Engineer: One histidine on a helix of the target, a DinB family protein from a Chloroflexota bacterium, meets all three CDR loops of our nanobody.

The target sequence is: MPYDEPADLIASAEATIDTIALLLGDISEEVGDTPGAWSIAQILNHLLDTERRYFARVRRLRTESQPQMKVMPDADVTRLTALQAWKLFYKLRQRHIRLLRSLKPGEWRRSGTLSPIGKVTIAGIIRHMSAHDAAHTAQIARRLSGRPG

The starting nanobody, numbered sequentially rather than by an antibody scheme, is: QVQLVESGGGLVQAGDSLRLSCAASGRSVSTYIMAWFRQAPGKEREFVAAIDASGRDPYYADSVRGRFTISKDNAKNTVNLRMNSLKSEDTAIYYCAADSDQDLFRIVKAKAYDYWGQGTQVTVSS

Predicted complex (target, then binder):
């Protein structure tokens, strides 16, 4: 069976916020200050910025017929504190999860174009989100353990 | 952390097919967005194709859509590019790349990729 059933994708999205909440506990903002590596605040700001992009695209795919979308140029990363970025990411992910839970099974295949990348579907975007979540959750865990990289 | 080695390039005639392979070592291709880029003389490196970590969602530049197919082989830890209906415009050095960040929104940007092979030459004569 595919790992990418809608229920599995939603569970992955939930697990991300649960896992990051456990990792963050009573952390100091300065844990993981390694030259050339992102701080916890930088990682969380990046997660928030990419979540905004994922959510916006999923909403358009849900509400429009085959929308023609563009990848926007990179913007400066928002420079919130770790706590501020975490709170906003958590809130937005909860809205995103509610949207995903409201999708009918067939809606997961709704598609559009994301230029210059090409065809995307809601399921495909959430598969990418899950992989991106895992990469950065591992990154946070490594910073908190005091390990480089 | 992953090393990439391309193979399968060569000299072919227009209309021919060619299969490129990218062998990965050190880490599984299943943990990366894997991509092919190409660079013709005097031009910037351009996106050709990418495939997501799961191997289910391929992406193609408009210039190759319908002619090229990207796939992963997890058992061999390789990423392949089957190129059909080759044109002289396809002449370039082809590079395999891996992105550990897995950022869909940067999938066509060379800067998003952390690891690169040394490239393999494809030359299409008319």
């Amino acid at each position: 069976m595919p790992y990418d059933e809608p229920a599995d994708l939603i569970a992955s999205a939930e697990a991300t916020i649960d896992t990051i909440a456990l990792l963050l506990g009573d952390i100091s903002e300065e844990v993981g200050d390694t030259p050339g590596a992102w701080s916890i605040a930088q990682i969380l700001n990046h997660l928030l910025d990419t979540e905004r992009r994922y959510f916006a695209r999923v909403r358009r795919l849900r509400t429009e017929s085959q929308p023609q979308m563009k990848v926007m140029p990179d913007a400066d990363v928002t420079r919130l504190t770790a706590l501020q970025a975490w709170k906003l990411f958590y809130k937005l992910r909860q809205r995103h999860i509610r949207l995903l839970r409201s999708l009918k099974p067939g809606e997961w295949r709704r598609s559009g174009t994301l230029s210059p990348i090409g065809k995307v579907t809601i399921a495909g975007i959430i598969r990418h989100m899950s992989a991106h979540d895992a990469a950065h959750t591992a990154q946070i865990a490594r910073r908190l353990s005091g390990r480089p990289g | 952390q992953v090393q990439l080695v391309e193979s399968g390039g060569g000299l072919v005639q227009a209309g021919d097919s060619l299969r490129l392979s990218c062998a990965a070592s050190g880490r599984s291709v299943s943990t990366y967005i894997m991509a092919w880029f190409r660079q013709a003389p005097g031009k910037e490196r351009e996106f050709v194709a990418a495939i997501d970590a799961s191997g289910r969602d391929p992406y193609y530049a408009d210039s190759v859509r319908g002619r090229f197919t990207i796939s992963k082989d997890n058992a061999k830890n390789t990423v392949n590019l089957r190129m059909n209906s080759l044109k002289s415009e396809d002449t370039a050095i082809y590079y395999c790349a891996a992105d550990s960040d897995q950022d869909l929104f940067r999938i066509v940007k060379a800067k998003a990729y952390d690891y690169w092979g040394q490239g393999t030459q494809v030359t299409v004569s008319s």

Analyst: That is the target's His128, touched by the binder's Ile33, Asp52, Tyr59 and Leu104. All structures and outcomes here are computed predictions, and real binding may differ.

Engineer: In the binder's CDR3, what about aspartate 101 to phenylalanine with leucine 104 to phenylalanine?

Analyst: The pair is predicted to be beneficial and becomes the current lead. Position 101 trades a hydrogen bond to the target's His136 for packing against His136 and Gln139. Phe104 keeps leucine's contacts with the target's Ile117 and His128 and adds Val120. Both rings plausibly bury more surface.

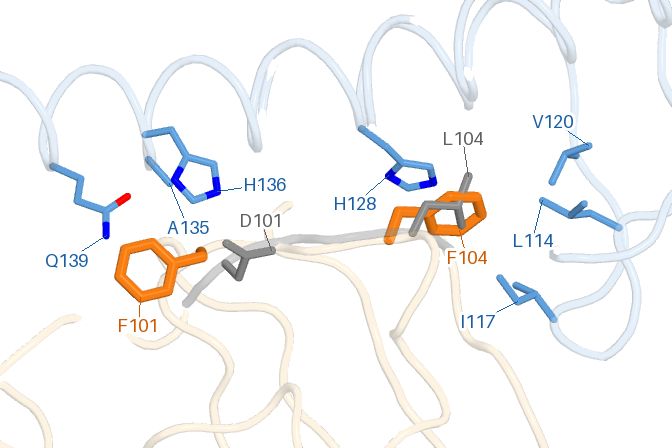
Leucine 104 and aspartate 101 to phenylalanine near Val120, His128 and His136, with old side chains gray, new ones orange and target residues blue. In every panel, a dashed line is a polar contact in that particular model; the discussion ignores those that don't recur across predictions.

Engineer: And aspartate 103 to glutamate, phenylalanine 105 to leucine and lysine 109 to tyrosine?

Analyst: Together they are predicted to be beneficial, so all three carry forward. Asp103 only grazed the target, whereas the longer glutamate hydrogen-bonds to its His46, His132 and His136. Unlike the lysine, Tyr109 engages the target's Val71 to Pro73 loop, including backbone hydrogen bonds. Leu105 keeps the target's Arg53 and Tyr54 but loses Arg57 and Leu114, so it may just be riding along.

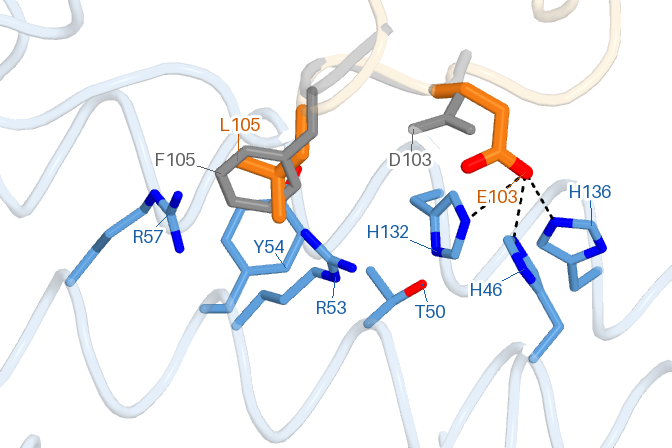
Phenylalanine 105 to leucine and aspartate 103 to glutamate, with Arg53, Tyr54, His46, His132 and His136.

Engineer: What of serine 100 to tyrosine, phenylalanine 101 to aspartate and arginine 106 to proline?

Analyst: That candidate is predicted to be strongly deleterious, with no reliable binding mode. It removes Phe101's packing on the target helix and Arg106's salt bridge to the target's Asp74, while adding bulk near Ala135. Proline could also distort the loop.

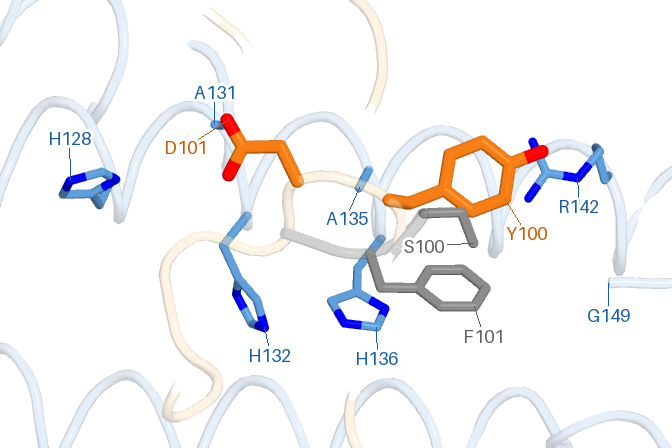
Phenylalanine 101 to aspartate and serine 100 to tyrosine, overlaid on the earlier pose near Ala135 and His136.

Engineer: Phenylalanine 104 to tyrosine, alone?

Analyst: The prediction is strongly deleterious, and the complex becomes uncertain. Phe104 sits against the target's Leu114, Ile117 and His128. This largely nonpolar pocket probably lacks room or a partner for a hydroxyl.

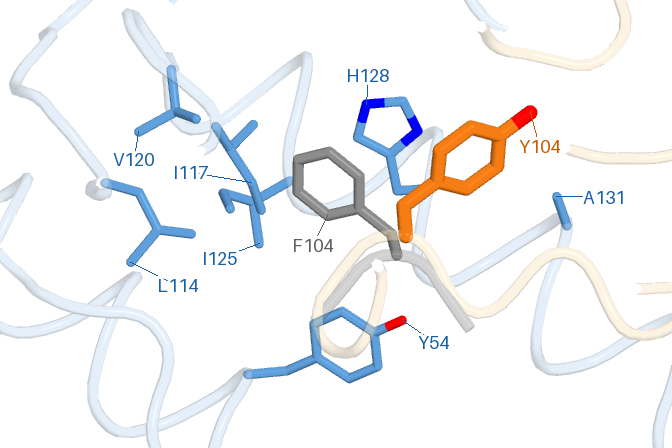
Phenylalanine 104 to tyrosine among Leu114, Ile117, Val120 and His128.

Engineer: How about aspartate 52 to leucine in CDR2, with phenylalanine 104 and valine 108 both to isoleucine?

Analyst: These are predicted to be strongly deleterious. Leu52 nearly loses the aspartate's contact with the target's His128, and the binder's Tyr59 loses its hydrogen bond there. Ile104 no longer reaches the target's Leu114, although Ile108 adds Val71. A looser hold around His128 may be the cost.

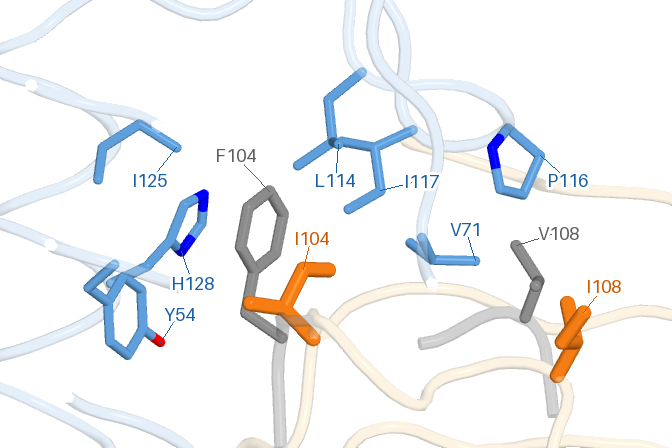
Phenylalanine 104 and valine 108 to isoleucine, with Val71, Leu114, Ile117 and His128.

Engineer: Valine 108 to isoleucine with tyrosine 109 to phenylalanine?

Analyst: A strongly deleterious effect is predicted, with no dependable placement. Val108 rests against the target's Pro116, and Tyr109 hydrogen-bonds to the backbone of its Val71 and Met72. Losing the hydroxyl could matter, but Ile108 remains a suspect too.

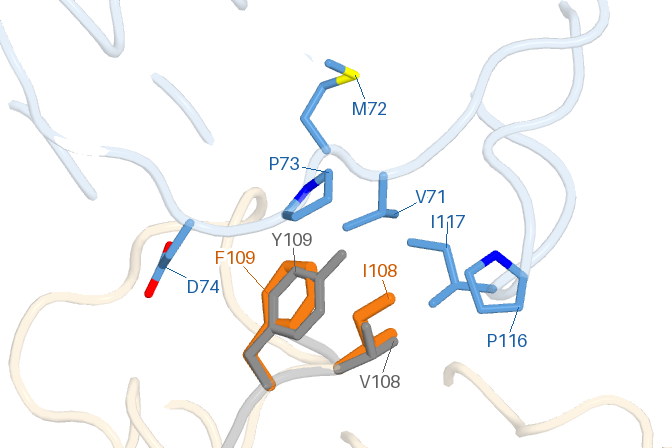
Tyrosine 109 to phenylalanine and valine 108 to isoleucine, overlaid on the earlier pose beside Val71, Met72 and Pro116.

Engineer: What about tyrosine 59 to arginine in CDR2, with leucine 105 back to phenylalanine?

Analyst: This is predicted to be beneficial and becomes the current lead. Arg59 gives up tyrosine's hydrogen bond to the target's His128 and instead bonds to the backbone of Ile117 and Lys119, while the binder's Asp57 takes over at His128. Phe105 extends leucine's contacts to the target's Thr50, Arg57, Val71 and Leu114. Either mutation could supply the gain.

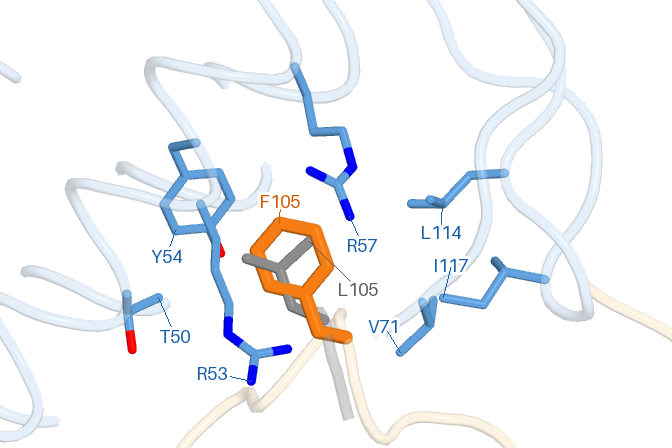
Leucine 105 to phenylalanine among Thr50, Arg53, Tyr54, Arg57, Val71 and Leu114.

Engineer: Arginine 56 to leucine, aspartate 57 to glutamine and arginine 106 to histidine?

Analyst: The set is predicted to be strongly deleterious, leaving the docking unresolved. Arg56's salt bridge to the target's Asp4 goes, and Asp57's partnership with His128 is altered. Arg106 only skims the target's Asp74 in the current lead, so the CDR2 mutations seem the likelier cause.

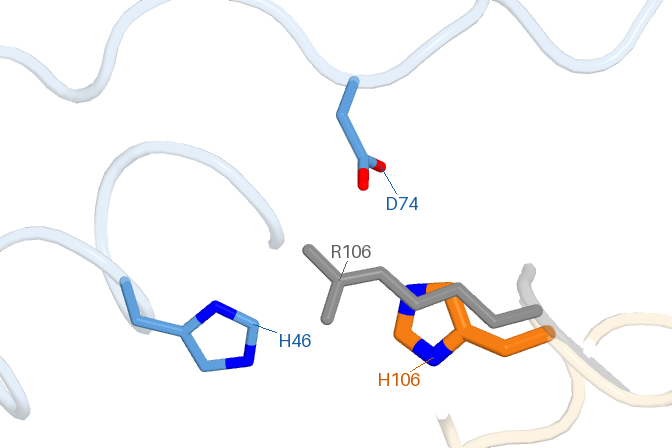
Arginine 106 to histidine, overlaid on the earlier pose with His46 and Asp74.

Engineer: Arginine 59 to tryptophan with glutamine 102 to lysine?

Analyst: These are predicted to be deleterious. Trp59 lies against the target's Ile117 and His128 but lacks arginine's backbone hydrogen bonds, which may explain the decline. Lys102 touches the target's Ala131 just as glutamine does.

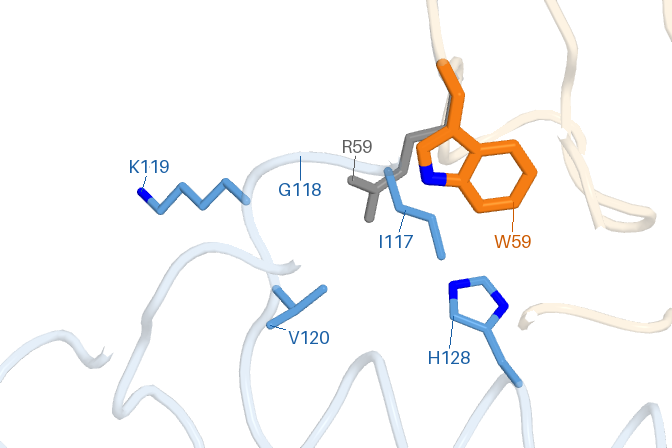
Arginine 59 to tryptophan beside Ile117, Lys119 and His128.

Engineer: And phenylalanine 104 back to leucine, alone?

Analyst: Reverting is predicted to be deleterious. Leucine keeps the target's Ile117 and His128 but falls short of Val120, and the binder's Asp57 stops packing against His128. Phenylalanine apparently fills the pocket better.

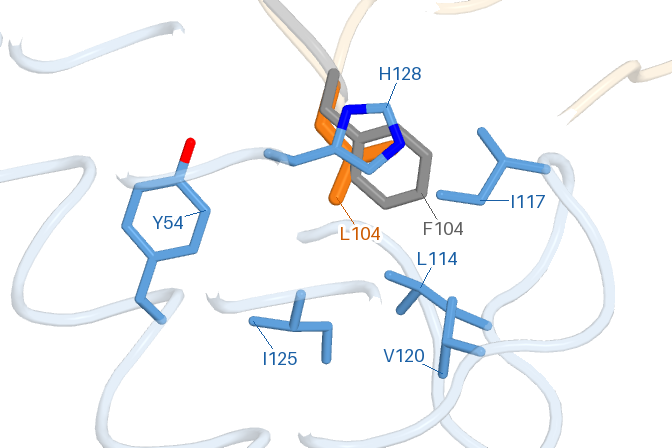
Phenylalanine 104 to leucine near Ile117, Val120 and His128.

Engineer: Arginine 59 to histidine with arginine 106 to asparagine?

Analyst: The expected effect is strongly deleterious, and no trustworthy complex emerges. Histidine is probably too short to reproduce Arg59's bonds to the target backbone. Asn106 also removes a positive charge near the target's Asp74.

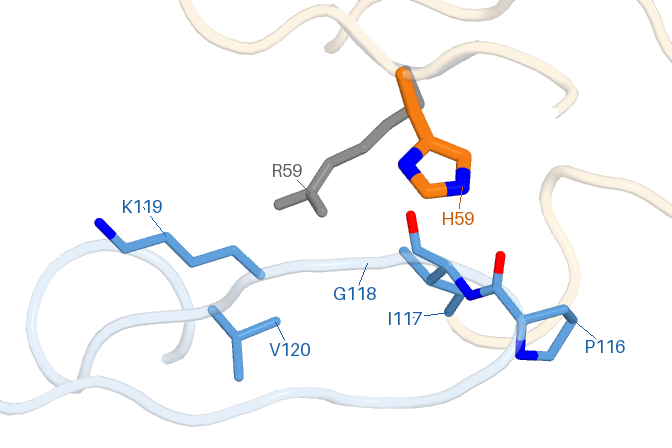
Arginine 59 to histidine, overlaid on the earlier pose beside Ile117 and Lys119.

Engineer: Serine 100 to tryptophan with phenylalanine 105 to tyrosine?

Analyst: This pair is predicted to be strongly deleterious, without a settled binding mode. Ser100 lightly brushes the target's Ala135, where tryptophan may not fit. Tyr105 adds a hydroxyl to a ring already surrounded by target residues, so crowding is possible at either position.

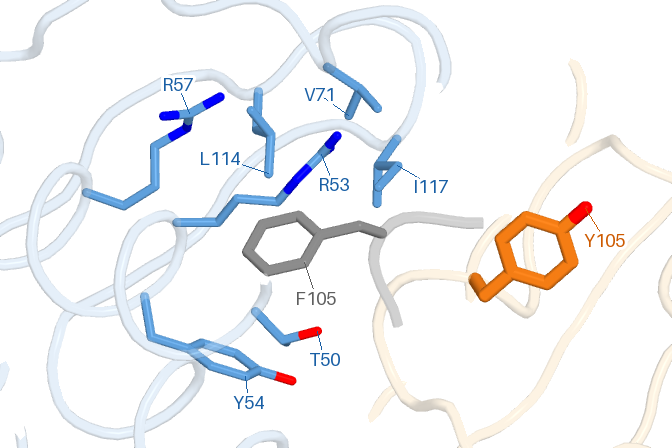
Phenylalanine 105 to tyrosine, overlaid on the earlier pose among Arg53, Tyr54, Arg57 and Leu114.

Engineer: Arginine 59 to tyrosine, phenylalanine 104 to leucine and tyrosine 109 to arginine?

Analyst: Collectively they are predicted to be deleterious. Tyr109 by now only grazes the target's Pro116, and Arg109 gains a salt bridge to Asp74. But Tyr59 swaps the backbone bonds for one to the target's His128, which the binder's Asp57 releases, and Leu104 again misses Val120.

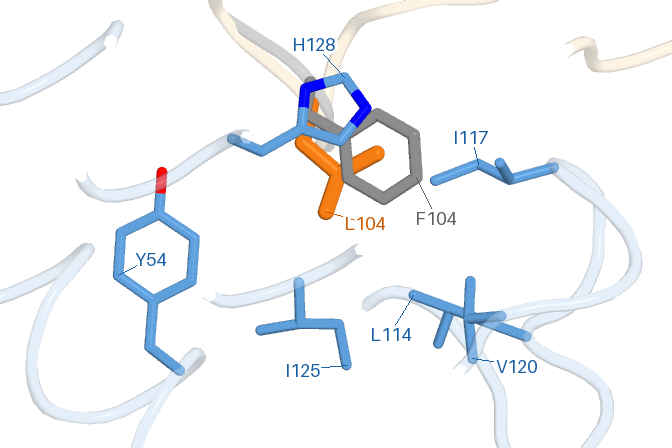
Phenylalanine 104 to leucine with Leu114, Ile117, Val120 and His128.

Engineer: Valine 108 to lysine?

Analyst: It is predicted to be strongly deleterious, with no convincing arrangement of the complex. Valine's faint contacts with the target's Pro116 and Ile117 hardly explain that. A long, charged side chain may suit this nonpolar edge poorly or disturb CDR3.

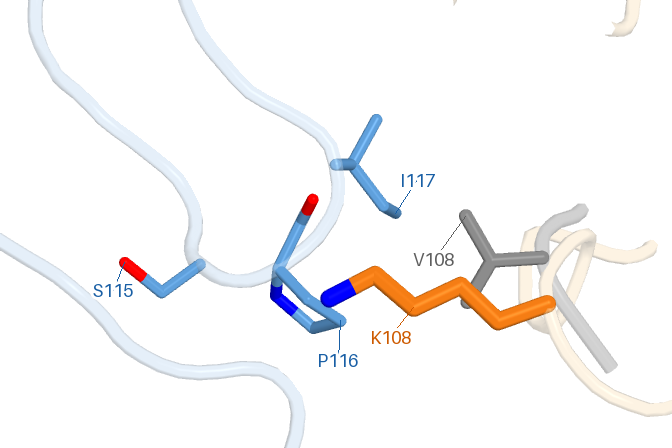
Valine 108 to lysine, overlaid on the earlier pose near Pro116 and Ile117.

Engineer: Phenylalanine 105 to aspartate?

Analyst: That mutation is predicted to be beneficial and is kept. Aspartate sheds most of the ring's packing, retains the target's Val71 and forms salt bridges with its Arg53 and Arg57. Pairing those charges appears worth more than covering them. The binder's Arg106 also gains a hydrogen bond to the target's Met72 backbone, though it now sits near the like-charged Arg53.

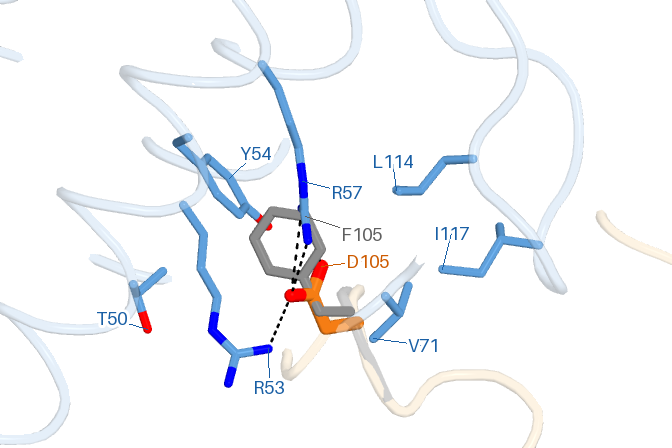
Phenylalanine 105 to aspartate with Arg53, Arg57 and Val71.

Engineer: Which design is best overall?

Analyst: That last candidate, predicted to be far better than the start, with a confidently modelled interface. It carries Arg59, Phe101, Glu103, Phe104, Asp105 and Tyr109.

Its sequence is: QVQLVESGGGLVQAGDSLRLSCAASGRSVSTYIMAWFRQAPGKEREFVAAIDASGRDPRYADSVRGRFTISKDNAKNTVNLRMNSLKSEDTAIYYCAADSFQEFDRIVYAKAYDYWGQGTQVTVSS

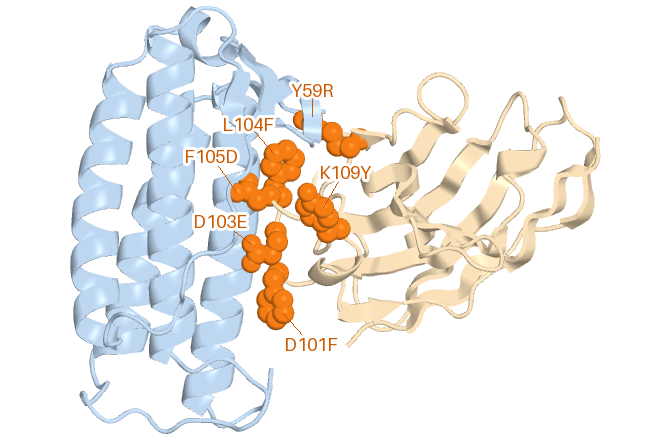
The final complex, with the target pale blue, the binder pale orange and side chains that differ from the start as orange spheres.

Engineer: So what does this target want from a binder?

Analyst: The predictions favor phenylalanine at 104, against the target's Ile117, Val120 and His128, and aspartate at 105, facing Arg53 and Arg57. Single mutations support both. With less direct evidence, they favor Glu103 reaching the target's histidine cluster, Phe101 against His136 and Gln139, and Arg59 bonding to the backbone of Ile117 and Lys119. The binder's Asp52 and Asp57 hold His128, while Arg56 and Arg106 pair with the target's Asp4 and Asp74. Tyr109 ends without a steady contact, so its role is uncertain.

They disfavor tyrosine or leucine at 104 and lysine at 108. Bulky residues at 100, isoleucine at 108 and replacements for Arg59 also fare poorly, though only alongside other mutations.